Designing a nanobody against a DUF493 domain protein

The target is a DUF493 domain-containing protein from a Deltaproteobacteria bacterium: MIDEGVRGFPCFYTFKVFGRRDDAFCERVRAVVAARAGAVALDSVRVRTSEHGKYLCISILTHLHSRDQMELIYGDLRAEQDVLLCL

The starting nanobody, numbered sequentially along its chain, is: QVQLVETGGGSVQAGDSLTLSCAASERLDDIFAMGWYRQVPGKEREPVAALYPGFGLTNYADSVEGRFTISRDNAKNTMYLRMSSLKPEDTAVYYCAAKVPRSSGGLYTYWGQGTQVTVSS

Modelled complex:
């Protein structure tokens, strides 16, 4: 798994979350991030659909204040049912 | 069952270029994610570069961005890592990896056997 580098906190950080397509997947991912990072603006979320439509890649630009916060968000994301991979 | 075979490793001098190849036993379009990792003795395997065929996405570790390029040739079922401006700190065993969807959900990760890259100052 390839992380984007983090040099220090606070910082702006983009979570990339790959999962199986589901009507509510993007909102579940956004809510997981927001629960620990606070409000996630609508224009901070980008959605890509795979070539054959089976998968989504959700990118969420987030303002992080610590490595502990980042790691807690990753843990919560990886626990989500439809998540296949987090970067 | 995916088999991966790395080739193209070798010894070069700092500043040189080298291209690694990873031949896969499956069509690359059937692979969710492919990438390169590297390992220095005594350290954990670290990610270098990845591509996500169904999304047209690539990404790179900070230490190699701008110097390394990951690419693929679907006709040959082969992924490449073009390494330019090589530094002694790029010396490592390079592994190809592939993540493949399971019918039961989730992803399997398959690994190649690795190829040595040595960069002398």
């Amino acid at each position: 798994m390839i992380d984007e580098g983090v040099r220090g906190f606070p910082c702006f950080y983009t979570f990339k979350v790959f999962g199986r397509r589901d009507d509510a997947f993007c909102e579940r991912v956004r809510a997981v991030v927001a629960a620990r990072a606070g409000a996630v603006a609508l224009d901070s979320v980008r959605v890509r659909t795979s070539e054959h439509g089976k998968y989504l890649c959700i990118s969420i630009l987030t303002h992080l204040h610590s490595r502990d916060q980042m790691e807690l968000i990753y843990g919560d994301l990886r626990a989500e049912q439809d998540v296949l991979l987090c970067l | 069952q995916v088999q991966l075979v790395e080739t193209g490793g070798g010894s070069v001098q700092a500043g040189d270029s080298l291209t690694l190849s990873c031949a896969a036993s499956e069509r690359l379009d059937d692979i969710f994610a492919m990438g390169w990792y590297r390992q220095v003795p005594g350290k954990e395997r670290e990610p270098v570069a990845a591509l996500y065929p169904g999304f047209g996405l690539t990404n790179y570790a900070d230490s190699v961005e701008g110097r390394f390029t990951i690419s693929r040739d679907n006709a040959k079922n082969t992924m490449y890592l073009r390494m330019s401006s090589l530094k002694p700190e790029d010396t490592a065993v390079y592994y190809c990896a592939a993540k493949v969807p399971r019918s039961s959900g989730g992803l399997y990760t398959y690994w190649g056997q690795g190829t040595q890259v040595t960069v002398s100052s």

The site lies mainly on the target's strands, around Phe18, Arg48, Tyr55, Cys57 and Leu84. The binder meets it with CDR2, helped by Phe32 in CDR1 and Leu107 in CDR3, while its framework touches the target's N-terminal stretch. All structures and effects on binding here are computed, not measured. The starting design is the current lead as the trials begin.

Problem. True or false: with Y52Q, G54D and L57E in CDR2, the binder is predicted to hold the target less tightly than the current lead does.

Solution. True, by a wide margin. In the lead, binder Tyr52 and Leu57 rest against target Phe18, Leu57 also meets target Arg48, and Gly54 makes a backbone hydrogen bond with target Glu51. The variant has no reliable placement, so contacts cannot show which mutation matters.

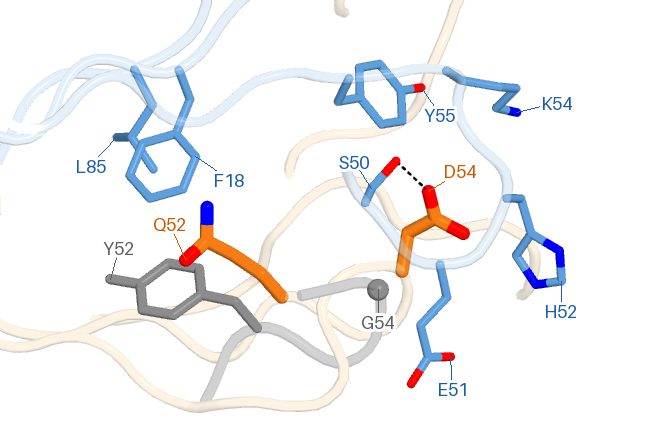
G54D and Y52Q near target Phe18, Glu51 and Tyr55, with old side chains gray, new ones orange and target residues blue. These views use one predicted model apiece and draw its polar contacts as dashes; the text counts only contacts that most of the models share.

Problem. Might N59S in CDR2, with K99E and R102F in CDR3, be expected to weaken binding?

Solution. Yes, much poorer binding is expected. Binder Asn59 touches target Ile2, Arg102 grazes target Arg20, and Lys99 has no lasting partner. Such light contacts hardly explain why the variant finds no convincing pose.

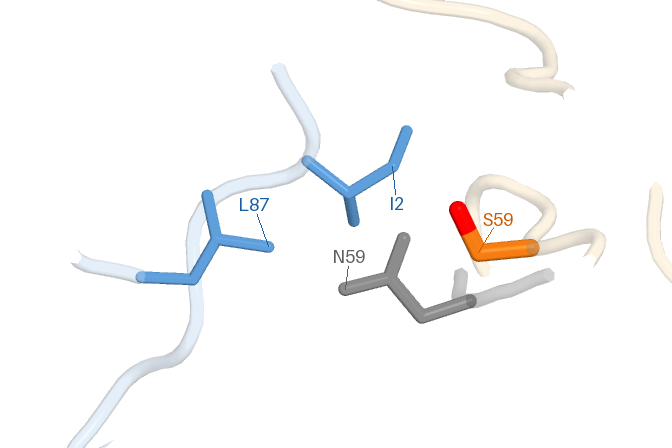
N59S with target Ile2 and Leu87.

Problem. Could you tell whether F32A in CDR1, with Y52R and G54A in CDR2, improves predicted binding?

Solution. No, it declines sharply. Binder Phe32 lies against target Phe18, Tyr55 and Leu84, with Tyr52 also on Phe18. Losing both rings may leave this hydrophobic patch poorly covered, though the added methyl at 54 could also contribute to the uncertain docking.

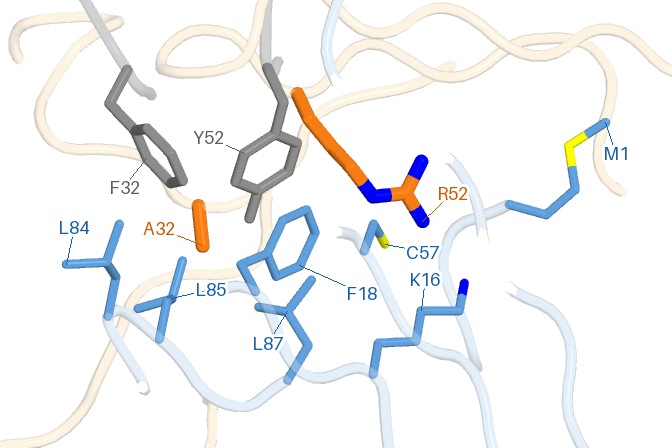
Y52R and F32A near target Phe18, Leu84 and Leu85.

Problem. Good or bad for predicted binding: F32H, F55I and L57R?

Solution. Very bad. Binder Phe55, in CDR2, spreads across target Phe18, Arg48, Thr49, Ser50, Tyr55, Leu56 and Cys57, a surface isoleucine may not cover. Histidine makes position 32 more polar, and arginine at 57 could repel target Arg48. No dependable pose emerges to separate these ideas.

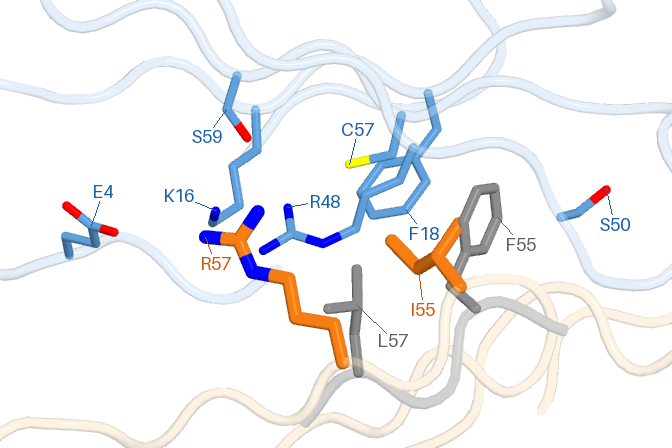
F55I and L57R laid onto the lead's pose, near target Phe18, Arg48 and Cys57.

Problem. True or false: the variant with F55Y, G106I and L107V is predicted to bind less tightly than the current lead.

Solution. True, far less tightly, and its position is unresolved. Tyrosine adds a hydroxyl that the snug surroundings of binder Phe55 may not accept. In CDR3, isoleucine adds bulk where Gly106 skims target Arg20 and Leu84, and valine shortens the side chain that leans on that leucine.

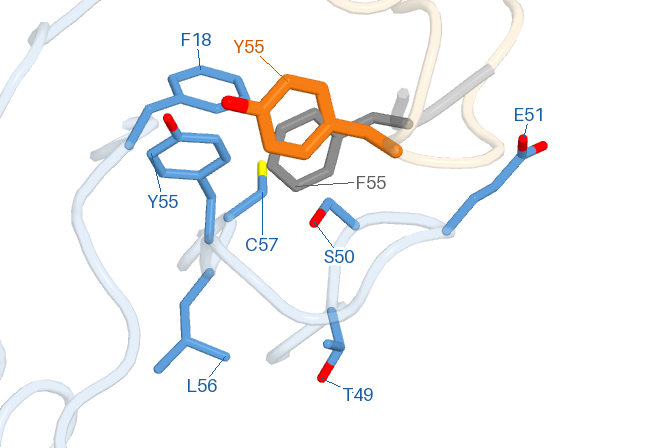
F55Y among target Phe18, Ser50, Tyr55 and Cys57.

Problem. Might Y52Q, P53I and G54D, all in CDR2, be expected to give poorer binding?

Solution. No, this variant should bind better, and it becomes the current lead. The pose shifts. Binder Gln52 keeps target Phe18 and adds Leu85, while Asp54 settles against target Ser50 and Tyr55, replacing the backbone bond to Glu51. Binder Thr58 gains a backbone hydrogen bond to target Lys16, Asn59 moves from target Ile2 to Leu87, and framework Asp62 now nestles against target Arg7.

Position 53 has no steady contact before or after. Yet the first trial also had Y52Q and G54D, with L57E in place of P53I, so removing proline may let the loop reshape itself.

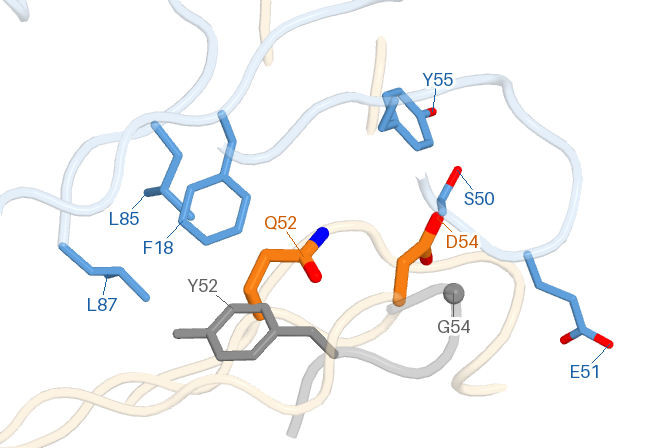
Y52Q and G54D near target Phe18, Ser50, Tyr55 and Leu85.

Problem. Compared with the current lead, do F32L, K99E and P101I improve predicted binding?

Solution. No, it drops steeply, with no trustworthy pose. Binder Phe32 and Lys99 both now touch target Leu85, and Pro101 in CDR3 brushes target Arg20 and Tyr55. Leucine stays hydrophobic but lacks a flat ring, and glutamate offers less hydrocarbon than lysine, so packing may suffer.

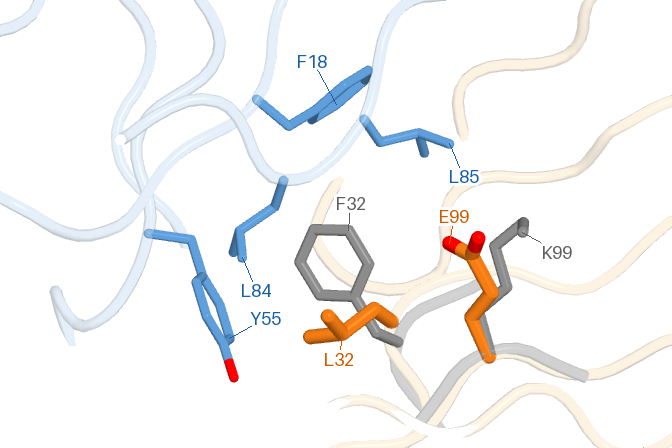
F32L and K99E laid onto the lead's pose, near target Phe18, Tyr55, Leu84 and Leu85.

Problem. Good or bad for modelled binding: D54Y, T58W and P101Q?

Solution. Decidedly bad. Binder Asp54 sits against target Ser50 and Tyr55, Thr58 bonds through its backbone to target Lys16, and Pro101 is peripheral. Two large rings might crowd CDR2, but the variant cannot be placed well enough to check.

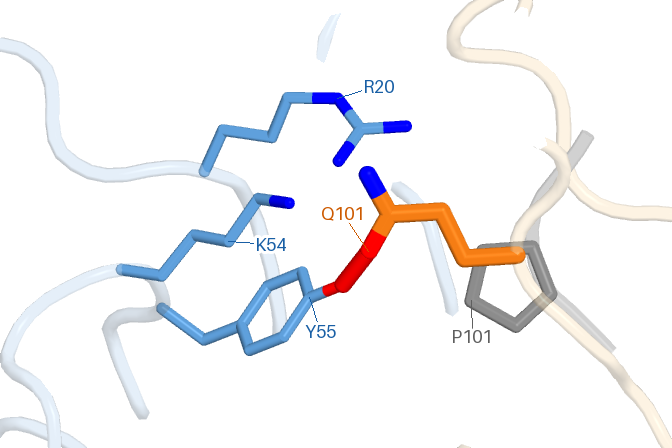
P101Q near target Arg20, Lys54 and Tyr55.

Problem. True or false: F32I, D54A and N59F make predicted binding weaker than the current lead's.

Solution. True, much weaker, and the docking is uncertain. The binder again loses its ring beside target Leu84 and Leu85, and alanine trims the side chain facing target Ser50. Phenylalanine at 59 looks compatible with target Leu87, but any benefit is hidden in this combination.

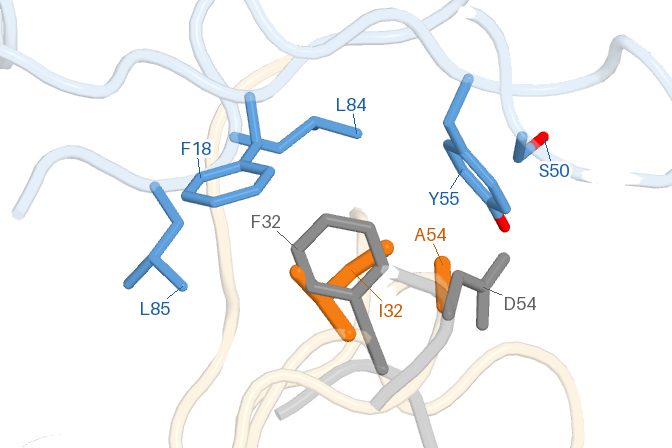
F32I and D54A near target Phe18, Ser50, Tyr55 and Leu84.

Problem. Might F55Y, N59F and L107A be expected to bind the target more poorly?

Solution. Yes, far poorer binding is expected, without a settled pose. The hydroxyl returns at binder position 55, a ring replaces Asn59 beside target Leu87, and alanine shortens the reach toward target Leu84. Both tyrosine variants fare badly, which hints at a tight fit around binder Phe55.

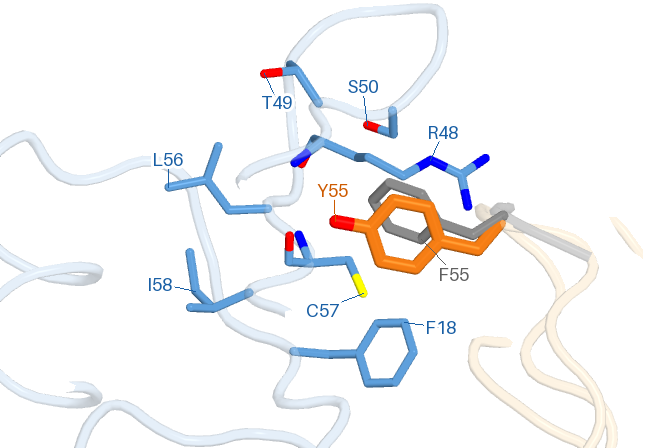
F55Y laid onto the lead's pose, among target Phe18, Arg48, Ser50 and Cys57.

Problem. Can you say whether Q52W, L57Y and G106R improve on the current lead's predicted binding?

Solution. They do not, and the decline is large. Binder Gln52 fits against target Phe18 and Leu85, Leu57 against Lys16 and Phe18, and Gly106 just reaches Leu84. Every replacement is bigger, so crowding could explain the lack of a credible pose.

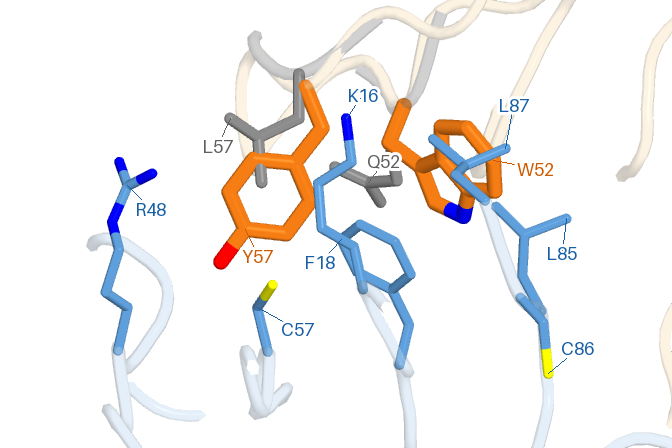
Q52W and L57Y laid onto the lead's pose, near target Lys16, Phe18 and Leu85.

Problem. Good or bad for computed binding: F55V, L57F and L107A?

Solution. Very bad, with no clear placement. Valine probably cannot span the surface that binder Phe55 covers, and a ring at 57, next to the same target Phe18, does not appear to compensate. Alanine also cuts back the side chain on target Leu84.

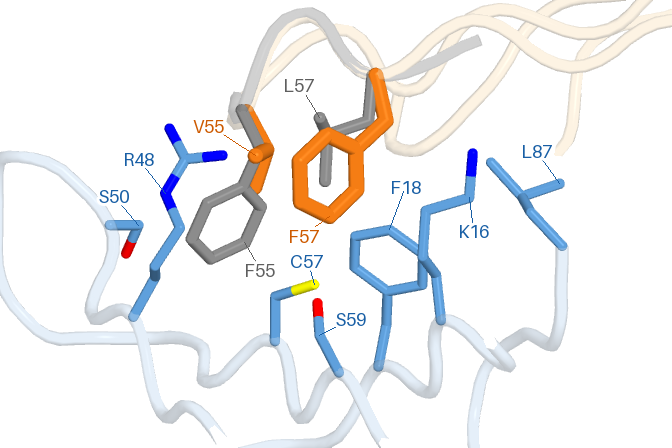
F55V and L57F laid onto the lead's pose, near target Lys16, Phe18 and Arg48.

Problem. True or false: the L57W, P101I and L107M variant is predicted to bind less tightly than the current lead.

Solution. True, far less tightly, and its pose is doubtful. The CDR3 mutations keep hydrophobic side chains near target Tyr55 and Leu84. Tryptophan is the third aromatic at binder position 57 to appear in a poor variant, suggesting that the space by target Lys16 and Phe18 does not suit rings.

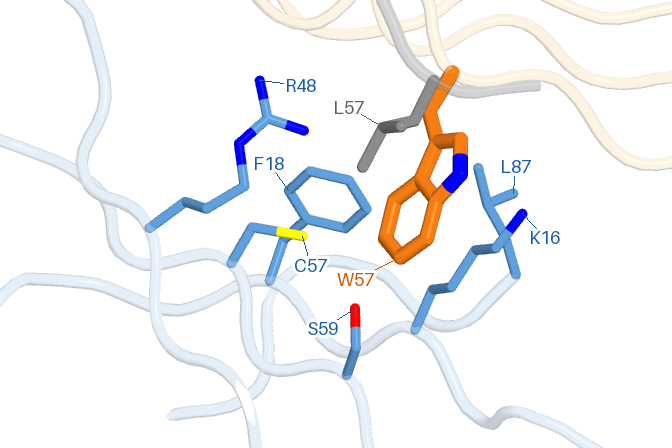
L57W near target Lys16, Phe18 and Arg48.

Problem. Might A50I, F55L and N59Y in CDR2 be expected to weaken binding?

Solution. Yes, poorer binding is expected. Binder Ile50 rests on target Leu87, which alanine only grazed, Tyr59 keeps that same partner, and Leu57 gains target Cys57. However, binder Leu55 retains only target Phe18, Thr49, Ser50 and Cys57, losing Arg48, Tyr55 and Leu56. Binder Gln52 also leaves target Leu85, and Asp62 loses its packing with target Arg7 and its salt bridge with Arg67. These losses seem to outweigh the gains.

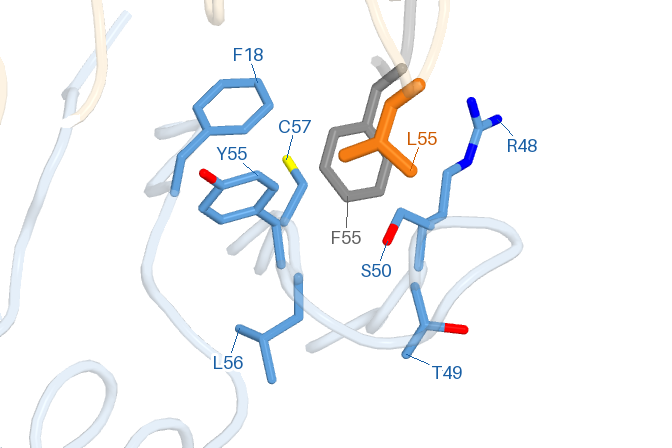
F55L among target Phe18, Arg48, Tyr55 and Cys57.

Problem. Would you expect T58Y, N59M and G106V to improve binding over the current lead?

Solution. No, predicted binding falls a long way. Larger side chains replace binder Thr58 by target Lys16, Asn59 by Leu87 and Gly106 by Leu84. A backbone bond like that of Thr58 could survive substitution, and without a believable pose the cause stays open.

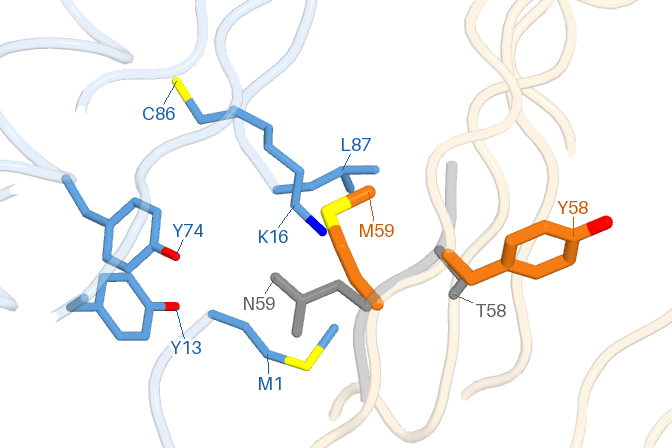
N59M and T58Y laid onto the lead's pose, near target Tyr13, Lys16 and Leu87.

Problem. Good or bad for predicted binding: L57E, P101D and L107F?

Solution. Good, and this variant becomes the current lead. Binder Glu57 keeps leucine's contacts with target Lys16 and Phe18, reaches Arg48, and forms salt bridges with both basic residues. Neither Asp101 nor Phe107 touches the target steadily, so the hold of position 107 on target Leu84 is gone, and binder Phe32 slips off target Phe18.

Charge pairing is the likeliest source of the gain, although no variant isolates it. L57E also appeared in the poor first trial, so its value may depend on Ile53 or the accompanying CDR3 mutations.

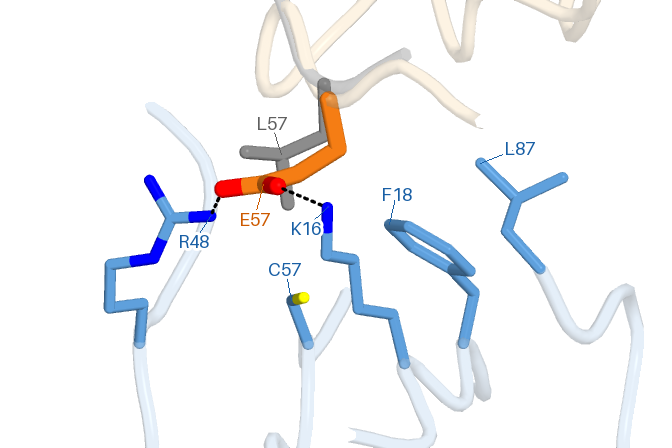
L57E with target Lys16, Phe18 and Arg48.

Problem. True or false: F55L, T58A and G105P leave predicted binding weaker than the current lead's.

Solution. True, much weaker, with no firm placement. Leucine has already shown a smaller footprint than binder Phe55. Alanine alters the residue bonded to target Lys16, and proline may stiffen CDR3 where Gly105 skims target Val83.

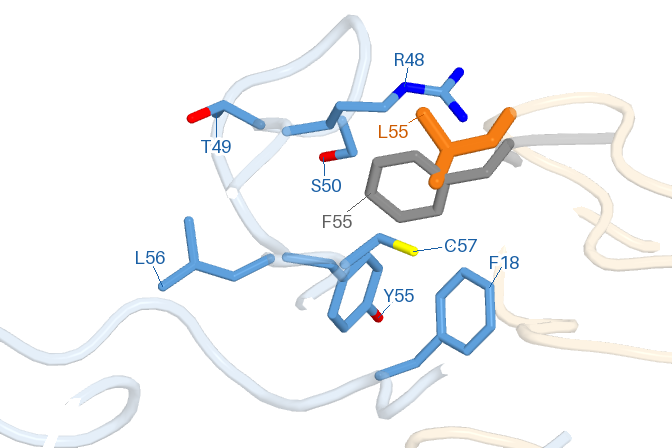
F55L near target Phe18, Arg48, Ser50 and Tyr55.

Problem. Might F32W, D54G and F55K be expected to give poorer binding?

Solution. Yes, far poorer binding is expected, and the pose is unreliable. Lysine at binder position 55 brings a positive charge near target Arg48, while tryptophan may overfill the space by target Tyr55, Leu84 and Leu85. Binder Asp54 now only brushes target Ser50 and Tyr55, so glycine removes little direct contact.

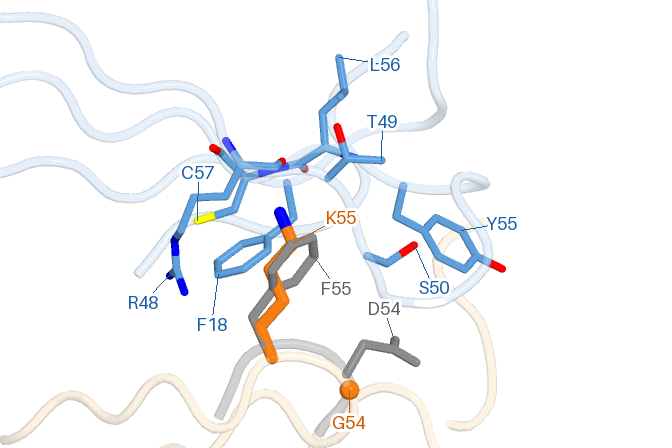
F55K and D54G laid onto the lead's pose, near target Phe18, Arg48 and Tyr55.

Problem. Against the current lead, do F55N, N59V and G106I improve modelled binding?

Solution. No, it declines greatly, and no convincing complex forms. A small polar asparagine probably cannot replace the binder's ring against target Phe18 and Cys57. The branched side chains introduced near target Leu87 and Leu84 bring no visible rescue.

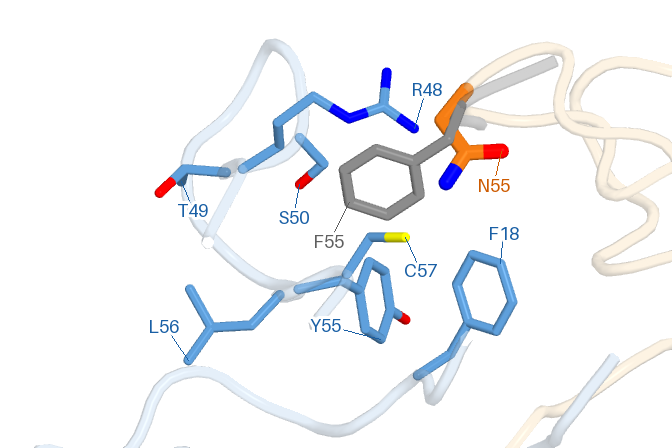
F55N among target Phe18, Arg48, Tyr55 and Cys57.

The best design overall carries Y52Q, P53I, G54D, L57E, P101D and L107F: QVQLVETGGGSVQAGDSLTLSCAASERLDDIFAMGWYRQVPGKEREPVAALQIDFGETNYADSVEGRFTISRDNAKNTMYLRMSSLKPEDTAVYYCAAKVDRSSGGFYTYWGQGTQVTVSS

Its predicted binding is far better than the start's, though the modelled interface is only moderately certain.

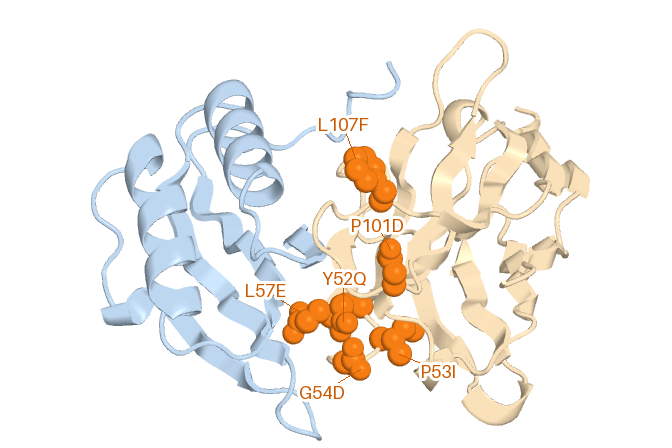
The final complex, with the target pale blue, the binder pale orange and the side chains that differ from the start as orange spheres.

The predictions favor a binder with phenylalanine at 55, spread over target Phe18 and the stretch from Arg48 to Cys57, and another at 32, against target Tyr55, Leu84 and Leu85. Every variant that replaces either ring is predicted to bind worse, though always alongside other mutations. Glutamine at 52, together with Ile53 and Asp54, suits the surface at target Phe18 and Leu85.

Around this core, the predictions favor acids facing the target's basic residues: Glu57 for Lys16 and Arg48, and Asp62 for Arg7 and Arg67. Binder Thr58 adds a backbone bond to target Lys16, and Asn59 rests on Leu87. In CDR3, Arg102 hydrogen-bonds to target Arg20 and Tyr55, and Ser104 to the backbone of Gln81. With the caution that mutations come in groups, the changes to avoid are positive charge at 55 or 57, rings at 57 to 59, and added bulk at 106.